# Designing a minibinder for a Flavobacteriales OB-fold protein

The target is an OB-fold protein from Flavobacteriales.

Target sequence: MRAFRKELANGRKAVNKCDENGFMALKSEYMKHLKKVYPDSPYLIDIDFEITAPDLYQAYEANEVSADEQYKGKKIAVTGTIGNIGKDVLDNPYVSLEVGYLQSVNCYFSDENNKIISQLGKREKVTIIGKCKGFTLQNVVIQDCSVN

Starting binder: SKKEKKKIFDEAYEYLQRIEPALKSKRYVKKNGDLFTKKQAKELIKIYDKKVKKNLKLFFKELKKL

Predicted starting complex, target first:
């Protein structure tokens, strides 16, 4: 463990400079260590799925139990067309990727993203990366989102 | 124990995962510079960099438990 932390120390310097390439290197070293000591870790894959909003919604509509087994808790890149931009009851911003009438993939962001989200418009095609939380009130929920 | 180490790795990964969205949001601001004033871009980059540094500190603090 001490050798592992020392090996990560160079990556820490790069990430302290907020360098994305340095972060990806640190993440790679961390995952390499996980493969050795925790080989069944779910974190050995970065983005688990790339999928469209309609396809993701269809999977949940067809069988929520099987869709949760596949997607829930996973990091996904979801591509779709913006149907709505708003805030939830906790004042967190969200972007709804429209699938059909009253059917959407709702993507929730931290409020530090307000300026980015304020620049988006309805009917724009976007790719959003986040953690799938499952199906709630007839919508798929994705949390901890960023715009790609 | 092996179980305790796995929990430490799981928790450390959550902090690591918070860094990536902040860096991607920073990249978005930089790639889309025409959508932001210079002042807005500078302030946003500061916010994202702060989130990176905070979660990096928490990541290494968690790993120290190993």
């Amino acid at each position: 463990m001490r050798a592992f932390r020392k090996e990560l120390a160079n990556g820490r310097k790069a990430v302290n400079k907020c360098d994305e390439n340095g972060f990806m290197a640190l993440k790679s070293e961390y995952m390499k260590h996980l493969k050795k000591v925790y080989p069944d870790s779910p974190y050995l894959i970065d983005i688990d799925f790339e999928i469209t909003a309609p396809d993701l919604y269809q999977a949940y509509e067809a069988n929520e139990v099987s869709a949760d087994e596949q997607y829930k808790g996973k990091k996904i890149a979801v591509t779709g067309t913006i149907g709505n931009i708003g805030k939830d009851v906790l004042d967190n911003p969200y972007v709804s990727l429209e699938v059909g009438y009253l059917q959407s993939v709702n993507c929730y962001f931290s409020d530090e993203n307000n300026k980015i989200i304020s620049q988006l418009g309805k009917r724009e095609k976007v790719t959003i990366i986040g953690k799938c939380k499952g199906f709630t009130l007839q919508n798929v929920v994705i949390q901890d989102c960023s715009v790609n | 124990s092996k179980k305790e180490k796995k929990k430490i790795f799981d928790e450390a990964y959550e902090y690591l995962q918070r860094i990536e969205p902040a860096l991607k949001s920073k990249r978005y601001v930089k790639k889309n510079g025409d959508l932001f004033t210079k002042k807005q871009a500078k302030e946003l980059i500061k916010i994202y960099d702060k989130k990176v540094k905070k979660n990096l500190k928490l990541f290494f603090k968690e790993l120290k438990k190993l």

All structures and binding effects here are computed predictions, not experimental measurements.

## The binder's loop and helices

Problem 1. The mutation is L to T at position 35, in the binder's loop. L35 rests against target Q119 and forms a backbone hydrogen bond with it. Is predicted binding diminished?

Solution. Yes, greatly, and no reliable complex is modelled. Short, polar threonine may cover Q119 less well. The starting binder remains the working design.

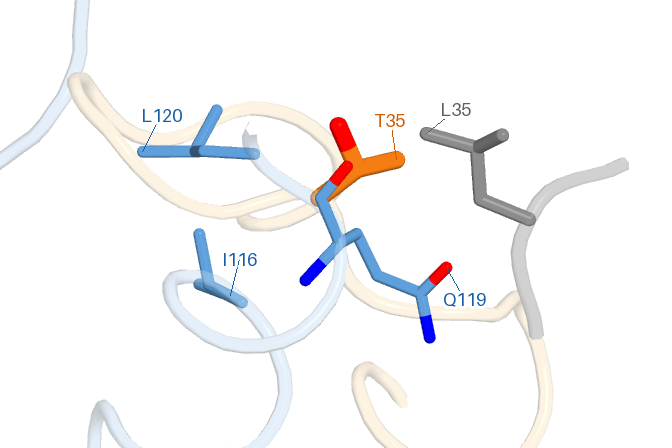
L to T at position 35, overlaid near target I116, Q119 and L120, with the old side chain gray, the new one orange and target residues blue. Only one of the repeated predictions is pictured each time, with dashes for its possible hydrogen bonds; the text follows the consensus of the predictions, so the two can differ.

Problem 2. Y to M at position 13 changes a first-helix residue touching target Y30, M31 and Y43. How is predicted binding affected?

Solution. Positively, and the mutation enters the working design. M13 keeps those partners, the pose shifts, and binder Q17 reaches target Y43. A flexible side chain without a hydroxyl may suit this largely nonpolar patch.

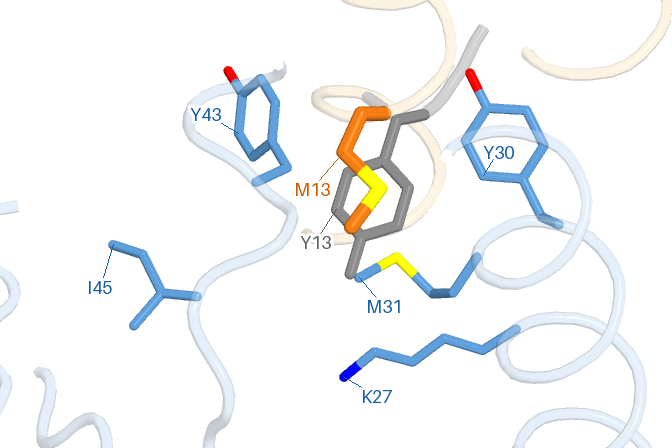
Y to M at position 13, with target Y30, M31 and Y43.

Problem 3. In the second helix, binder D49 lies against target C18. Does D to N at position 49 leave predicted affinity intact?

Solution. No, it drops sharply, with no dependable pose, and the mutation is discarded. The residues are similar in size, so the lost charge may matter, though the contact with C18 does not explain why.

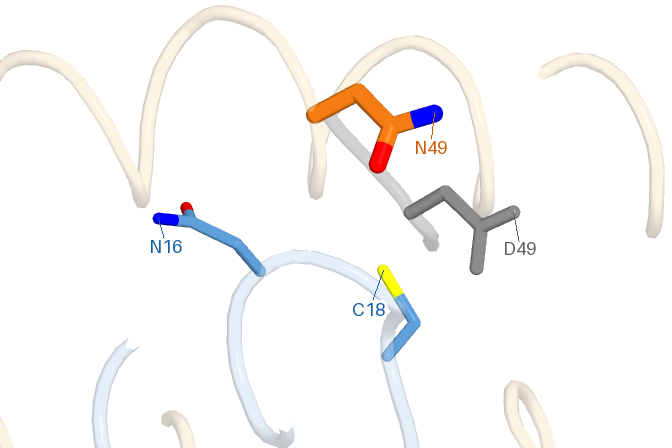
D to N at position 49, overlaid near target N16 and C18.

## Around target Y30, Y38 and C18

Problem 4. This round pairs F to Y at position 9 with L to I at position 63. Binder F9 contacts target Y30, H33, L34, V37 and Y38, while L63 touches Y30. Characterise the predicted effect.

Solution. Favourable: modelled binding improves, and both mutations are kept. Y9 retains its contacts and adds a hydrogen bond to target H33, while I63 also reaches target L8. Either addition could account for the gain.

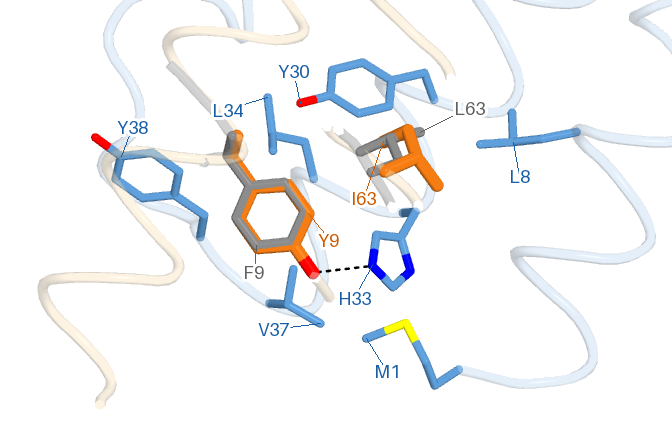
F to Y at position 9 and L to I at position 63, overlaid near target L8, Y30 and H33.

Problem 5. The mutations are K to R at position 6 and K to E at position 30. Binder K6 touches target Y38 and forms a salt bridge with D40; binder K30 has no lasting contact. Indicate the direction of any predicted change.

Solution. There is essentially none, and the working design stands. R6 keeps both interactions, suggesting that either positive residue serves, and binder E30 stays off the target.

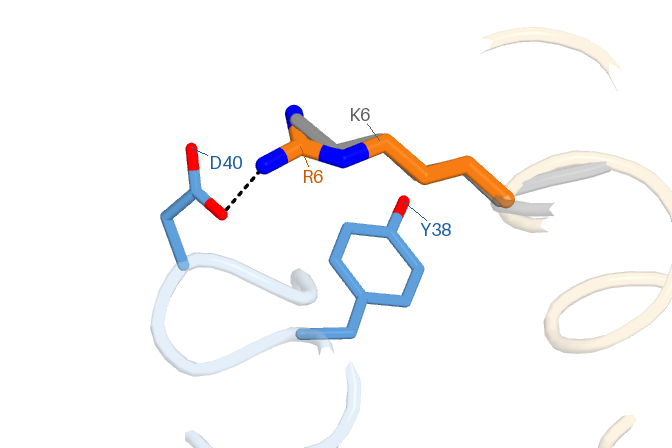
K to R at position 6, with target Y38 and D40.

Problem 6. D to E at position 34, a loop site without steady target contact, accompanies D to N at position 49, beside target C18. Is predicted binding diminished?

Solution. Yes, severely, and neither mutation is kept. No convincing pose emerges. N49 did this alone earlier, so little can be learned about E34.

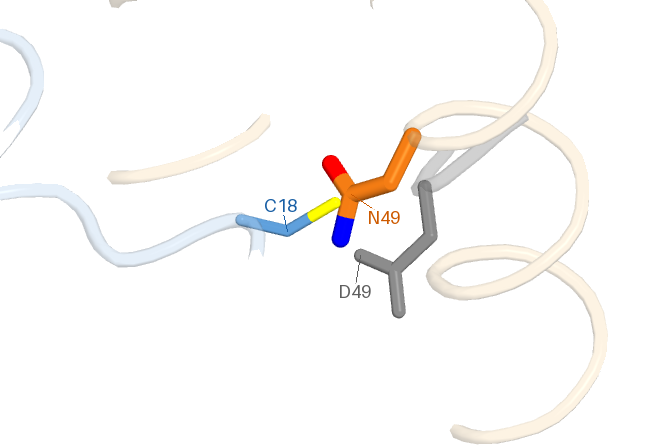
D to N at position 49, overlaid near target C18.

Problem 7. K to R at position 6, by target Y38 and D40, now joins D to N at position 49, by target C18. How is predicted binding affected?

Solution. Very negatively: the complex cannot be placed reliably, and both are dropped. Since R6 was tolerated in round 5, N49 is the likely cause.

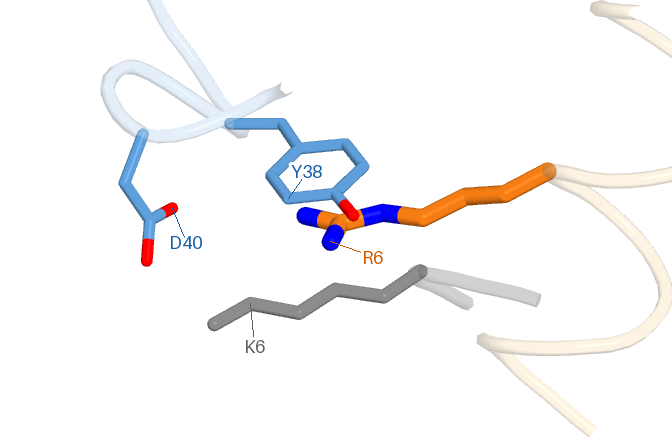
K to R at position 6, overlaid near target Y38 and D40.

Problem 8. Binder K31 makes no steady target contact, and D49 touches target C18. Do K to E at position 31 and D to N at position 49 leave predicted affinity intact?

Solution. No, it falls steeply, again without a trustworthy pose, and both are discarded. If N49 is responsible, adding negative charge elsewhere does not compensate.

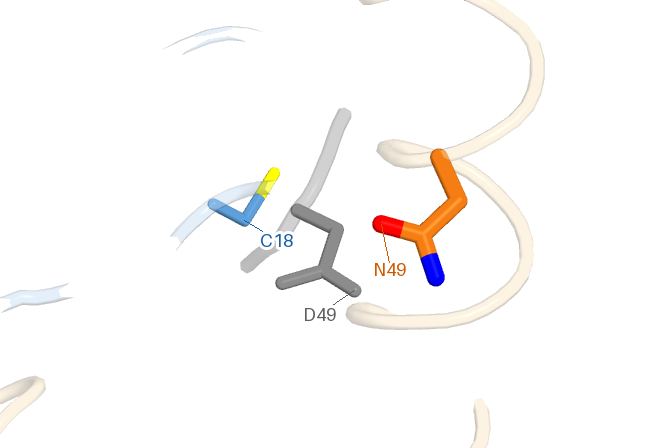
D to N at position 49, overlaid near target C18.

## The target face from C18 to Y43

Problem 9. This round combines L to R at position 23 with Q to P at position 40. Binder L23 sits against target C18, E20 and F23; Q40 grazes target K115. Characterise the predicted effect.

Solution. Strongly unfavourable, so neither is kept. R23 gains a hydrogen bond to the target's C18 backbone and a salt bridge with its E20, but loses F23. P40 has no steady contact. Lost nonpolar packing or proline's strain on the second helix could outweigh the new bonds.

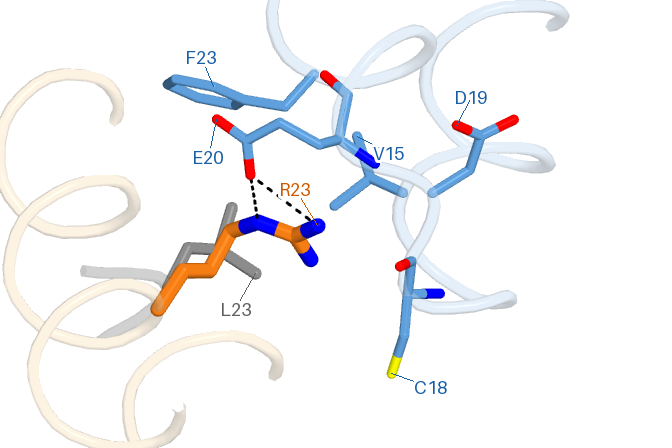
L to R at position 23, with target C18, E20 and F23.

Problem 10. Binder M13 contacts target Y30, M31 and Y43. For M to F at position 13, indicate the direction of any predicted change.

Solution. There is no real change, and M13 stays. F13 holds the same partners and adds target K27. Since a ring is tolerated, the original tyrosine's drawback may have been its hydroxyl.

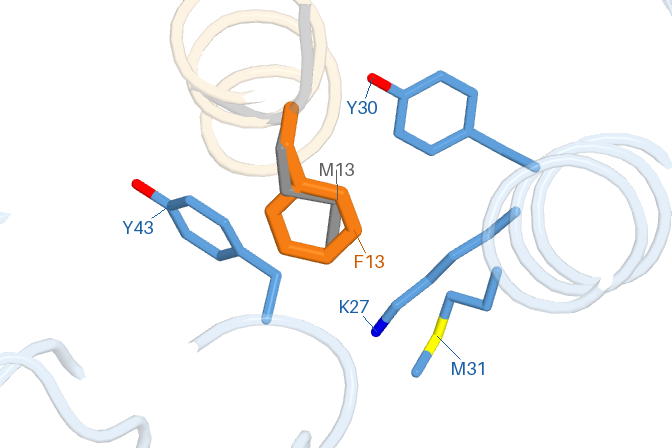
M to F at position 13, with target K27, Y30, M31 and Y43.

Problem 11. The mutations are A to G at position 12 and P to A at position 21. Binder A12 touches target Y30, and P21 brushes target D144 and S146. Is predicted binding diminished?

Solution. No, it is enhanced, and both join the working design. G12 only skims target Y30 and A21 has no steady contact, but binder M13 and E20 now lie against target K27, and L16 reaches target L26. Some other contacts lapse, including binder E20's salt bridge with target K75. Removing a methyl group or a helix-kinking proline may let the first helix settle closer.

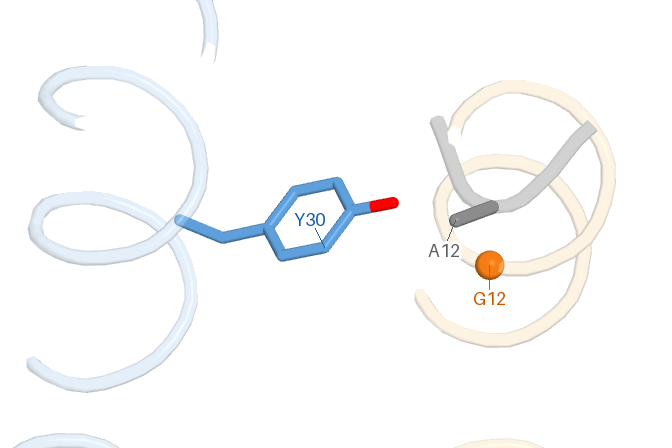
A to G at position 12, with target Y30.

Problem 12. V to K at position 52 comes with L to H at position 66. Binder V52 contacts target C18, and the terminal L66 contacts target M1. How is predicted binding affected?

Solution. Very negatively, with no credible pose, and both are dropped. Each puts a polar group at a nonpolar contact, so either could be responsible.

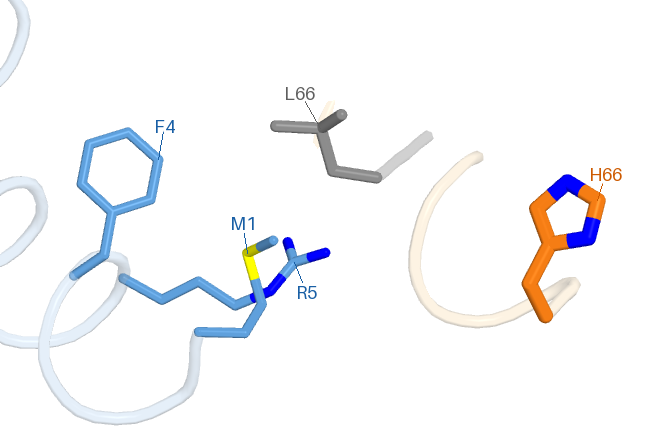
L to H at position 66, overlaid near target M1, F4 and R5.

Problem 13. Binder K26 hydrogen-bonds to the backbone of target C18, and R27 forms a salt bridge with target E20. Do K to M at position 26 and R to Q at position 27 leave predicted affinity intact?

Solution. Yes, roughly, and the working design is unchanged. M26 leans on target C18, while Q27 hardly reaches target E20. New contacts, from binder V52 to target V15 and from K53 to target N16, may offset the lost bonds.

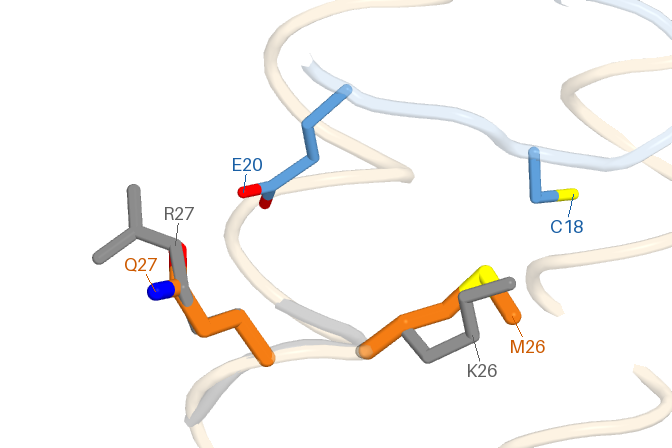
K to M at position 26 and R to Q at position 27, overlaid near target C18 and E20.

Problem 14. This round pairs L to I at position 16 with K to L at position 24. Binder L16 contacts target F23, L26 and Y30; K24 grazes target E20. Characterise the predicted effect.

Solution. Unfavourable: modelled binding suffers, and neither is kept. I16 holds target F23 and gains K27 but loses L26 and Y30, while L24 meets target E50 and T127. Isoleucine's branching near the backbone may fit poorly, though L24 could also contribute.

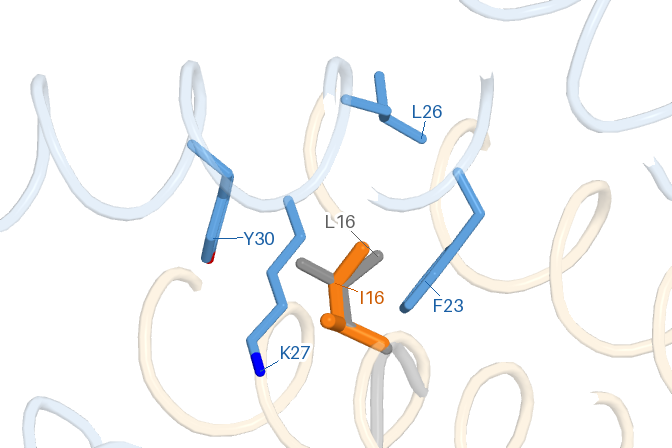
L to I at position 16, overlaid near target F23, L26, K27 and Y30.

## Edges and centre of the interface

Problem 15. The mutations are F to L at position 36 and K to L at position 64. Binder F36 lightly touches target Q119, as K64 does target R5. Indicate the direction of any predicted change.

Solution. Steeply downward, with no reliable pose, so both are discarded. Such faint contacts do not explain the loss; the binder's own fold may be disturbed.

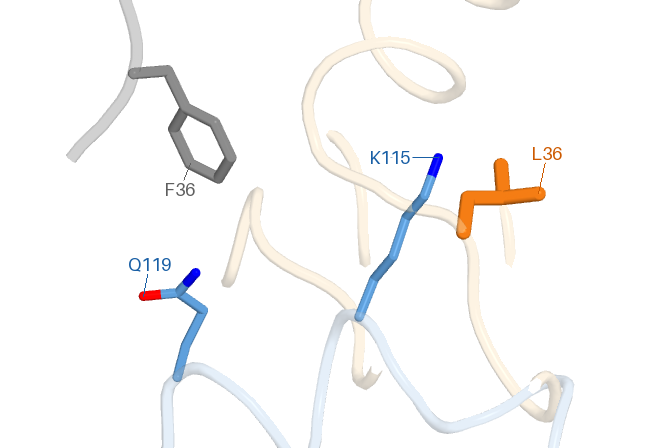
F to L at position 36, overlaid near target K115 and Q119.

Problem 16. E to D at position 20 accompanies R to K at position 27. Binder E20 touches target F23 and forms a salt bridge with target K27; binder R27 forms one with target E20. Is predicted binding diminished?

Solution. Yes, greatly: no dependable complex appears, and neither is kept. The charges are preserved, so reach may matter. Round 13 tolerated losing R27, which points tentatively to the shorter D20.

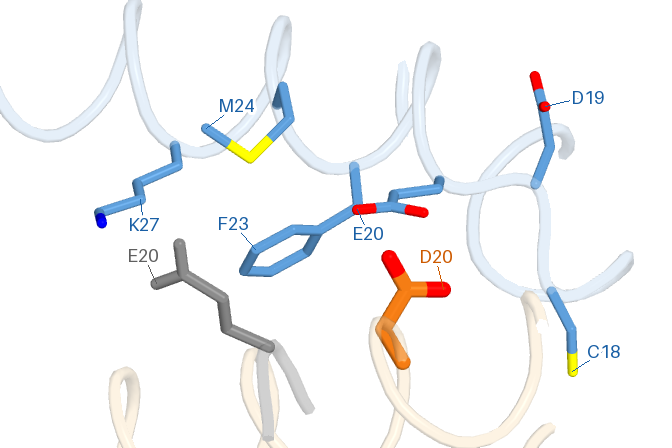
E to D at position 20, overlaid near target F23 and K27.

Problem 17. This round combines L to E at position 35 with F to N at position 59. Binder L35 touches target Q119, and F59 contacts target L8, L26 and Y30. How is predicted binding affected?

Solution. Very negatively, without a settled pose, and both are dropped. Asparagine probably cannot replace the ring's nonpolar packing, but round 1 suggests that losing L35 could suffice.

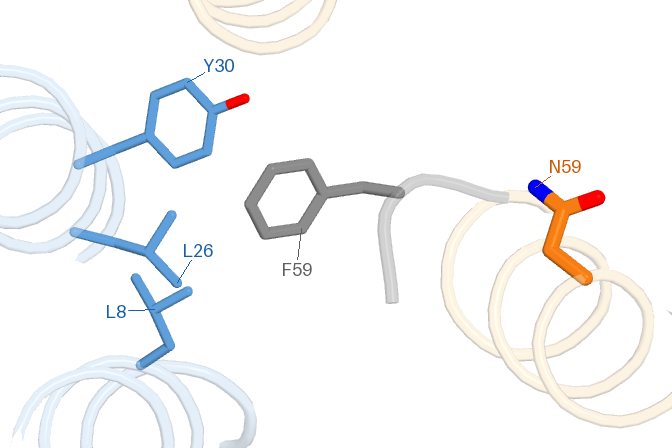
F to N at position 59, overlaid near target L8, L26 and Y30.

Problem 18. Binder F60 lies against target L8, A9, R12 and L26. Does F to W at position 60 leave predicted affinity intact?

Solution. No, it drops, and F60 stays. W60 loses target L26 while keeping the others, so the larger ring may not seat as deeply.

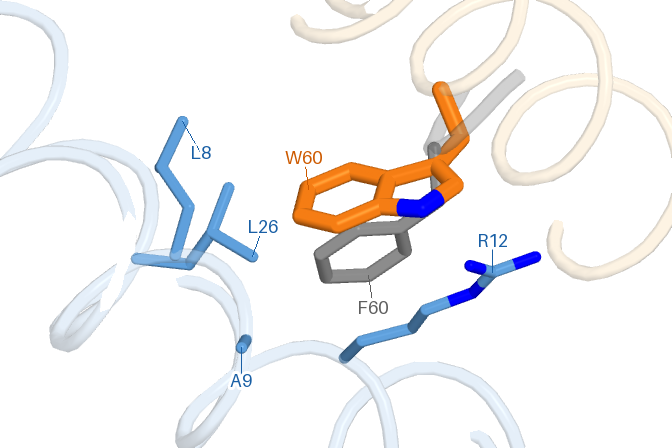
F to W at position 60, with target L8, A9, R12 and L26.

Problem 19. Binder Y28 rests on target I116. Characterise the predicted effect of Y to K at position 28.

Solution. Neutral: modelled binding is about the same, and Y28 stays. K28 has no steady contact, and binder I63 loses its backbone hydrogen bond to target R5, so both interactions seem dispensable.

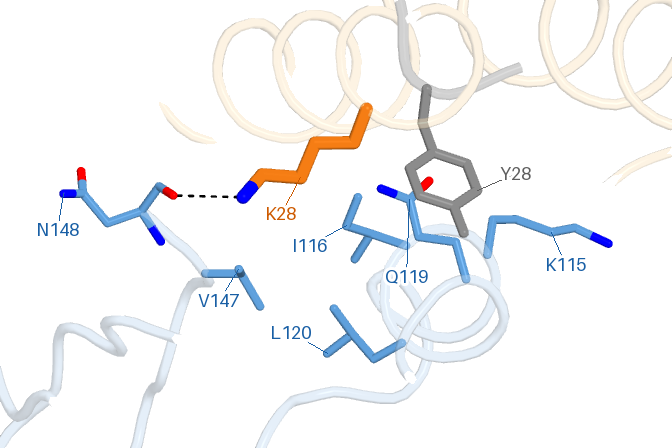
Y to K at position 28, with target K115, I116 and Q119.

## What the target wants

The best design comes from round 11 and carries Y9, G12, M13, A21 and I63. It is predicted to bind far better than the starting binder, with a confidently modelled interface.

Final binder: SKKEKKKIYDEGMEYLQRIEAALKSKRYVKKNGDLFTKKQAKELIKIYDKKVKKNLKLFFKEIKKL

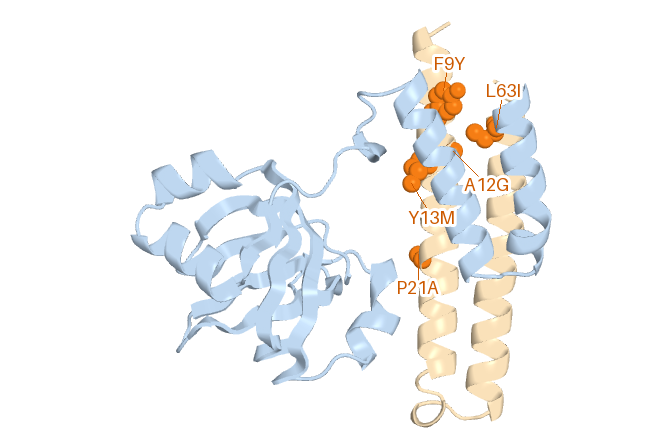
The final complex, with the target pale blue, the binder pale orange and the side chains that differ from the start as orange spheres.

The predictions favour nonpolar coverage of the target's helical face around L8, F23, L26, Y30 and Y43. On the binder's first helix, that means an aromatic at 9, methionine or phenylalanine at 13, and leucines at 16 and 23. On the second, it means phenylalanines at 59 and 60, with isoleucine at 63. Y9 and I63 are supported only as a pair, as are G12 and A21.

Around this core, the models favour a positive residue at binder position 6 for target D40, and glutamate at 20 for target K27. Binder L35 and D49 are best retained, while positions 26 to 28 appear more forgiving.

The predictions argue against threonine at 35, asparagine at 49 and tryptophan at 60. Paired mutations also suggest caution with polar residues at 23, 52, 59 and 66, a shorter acid at 20, proline at 40, and leucine at 36 or 64.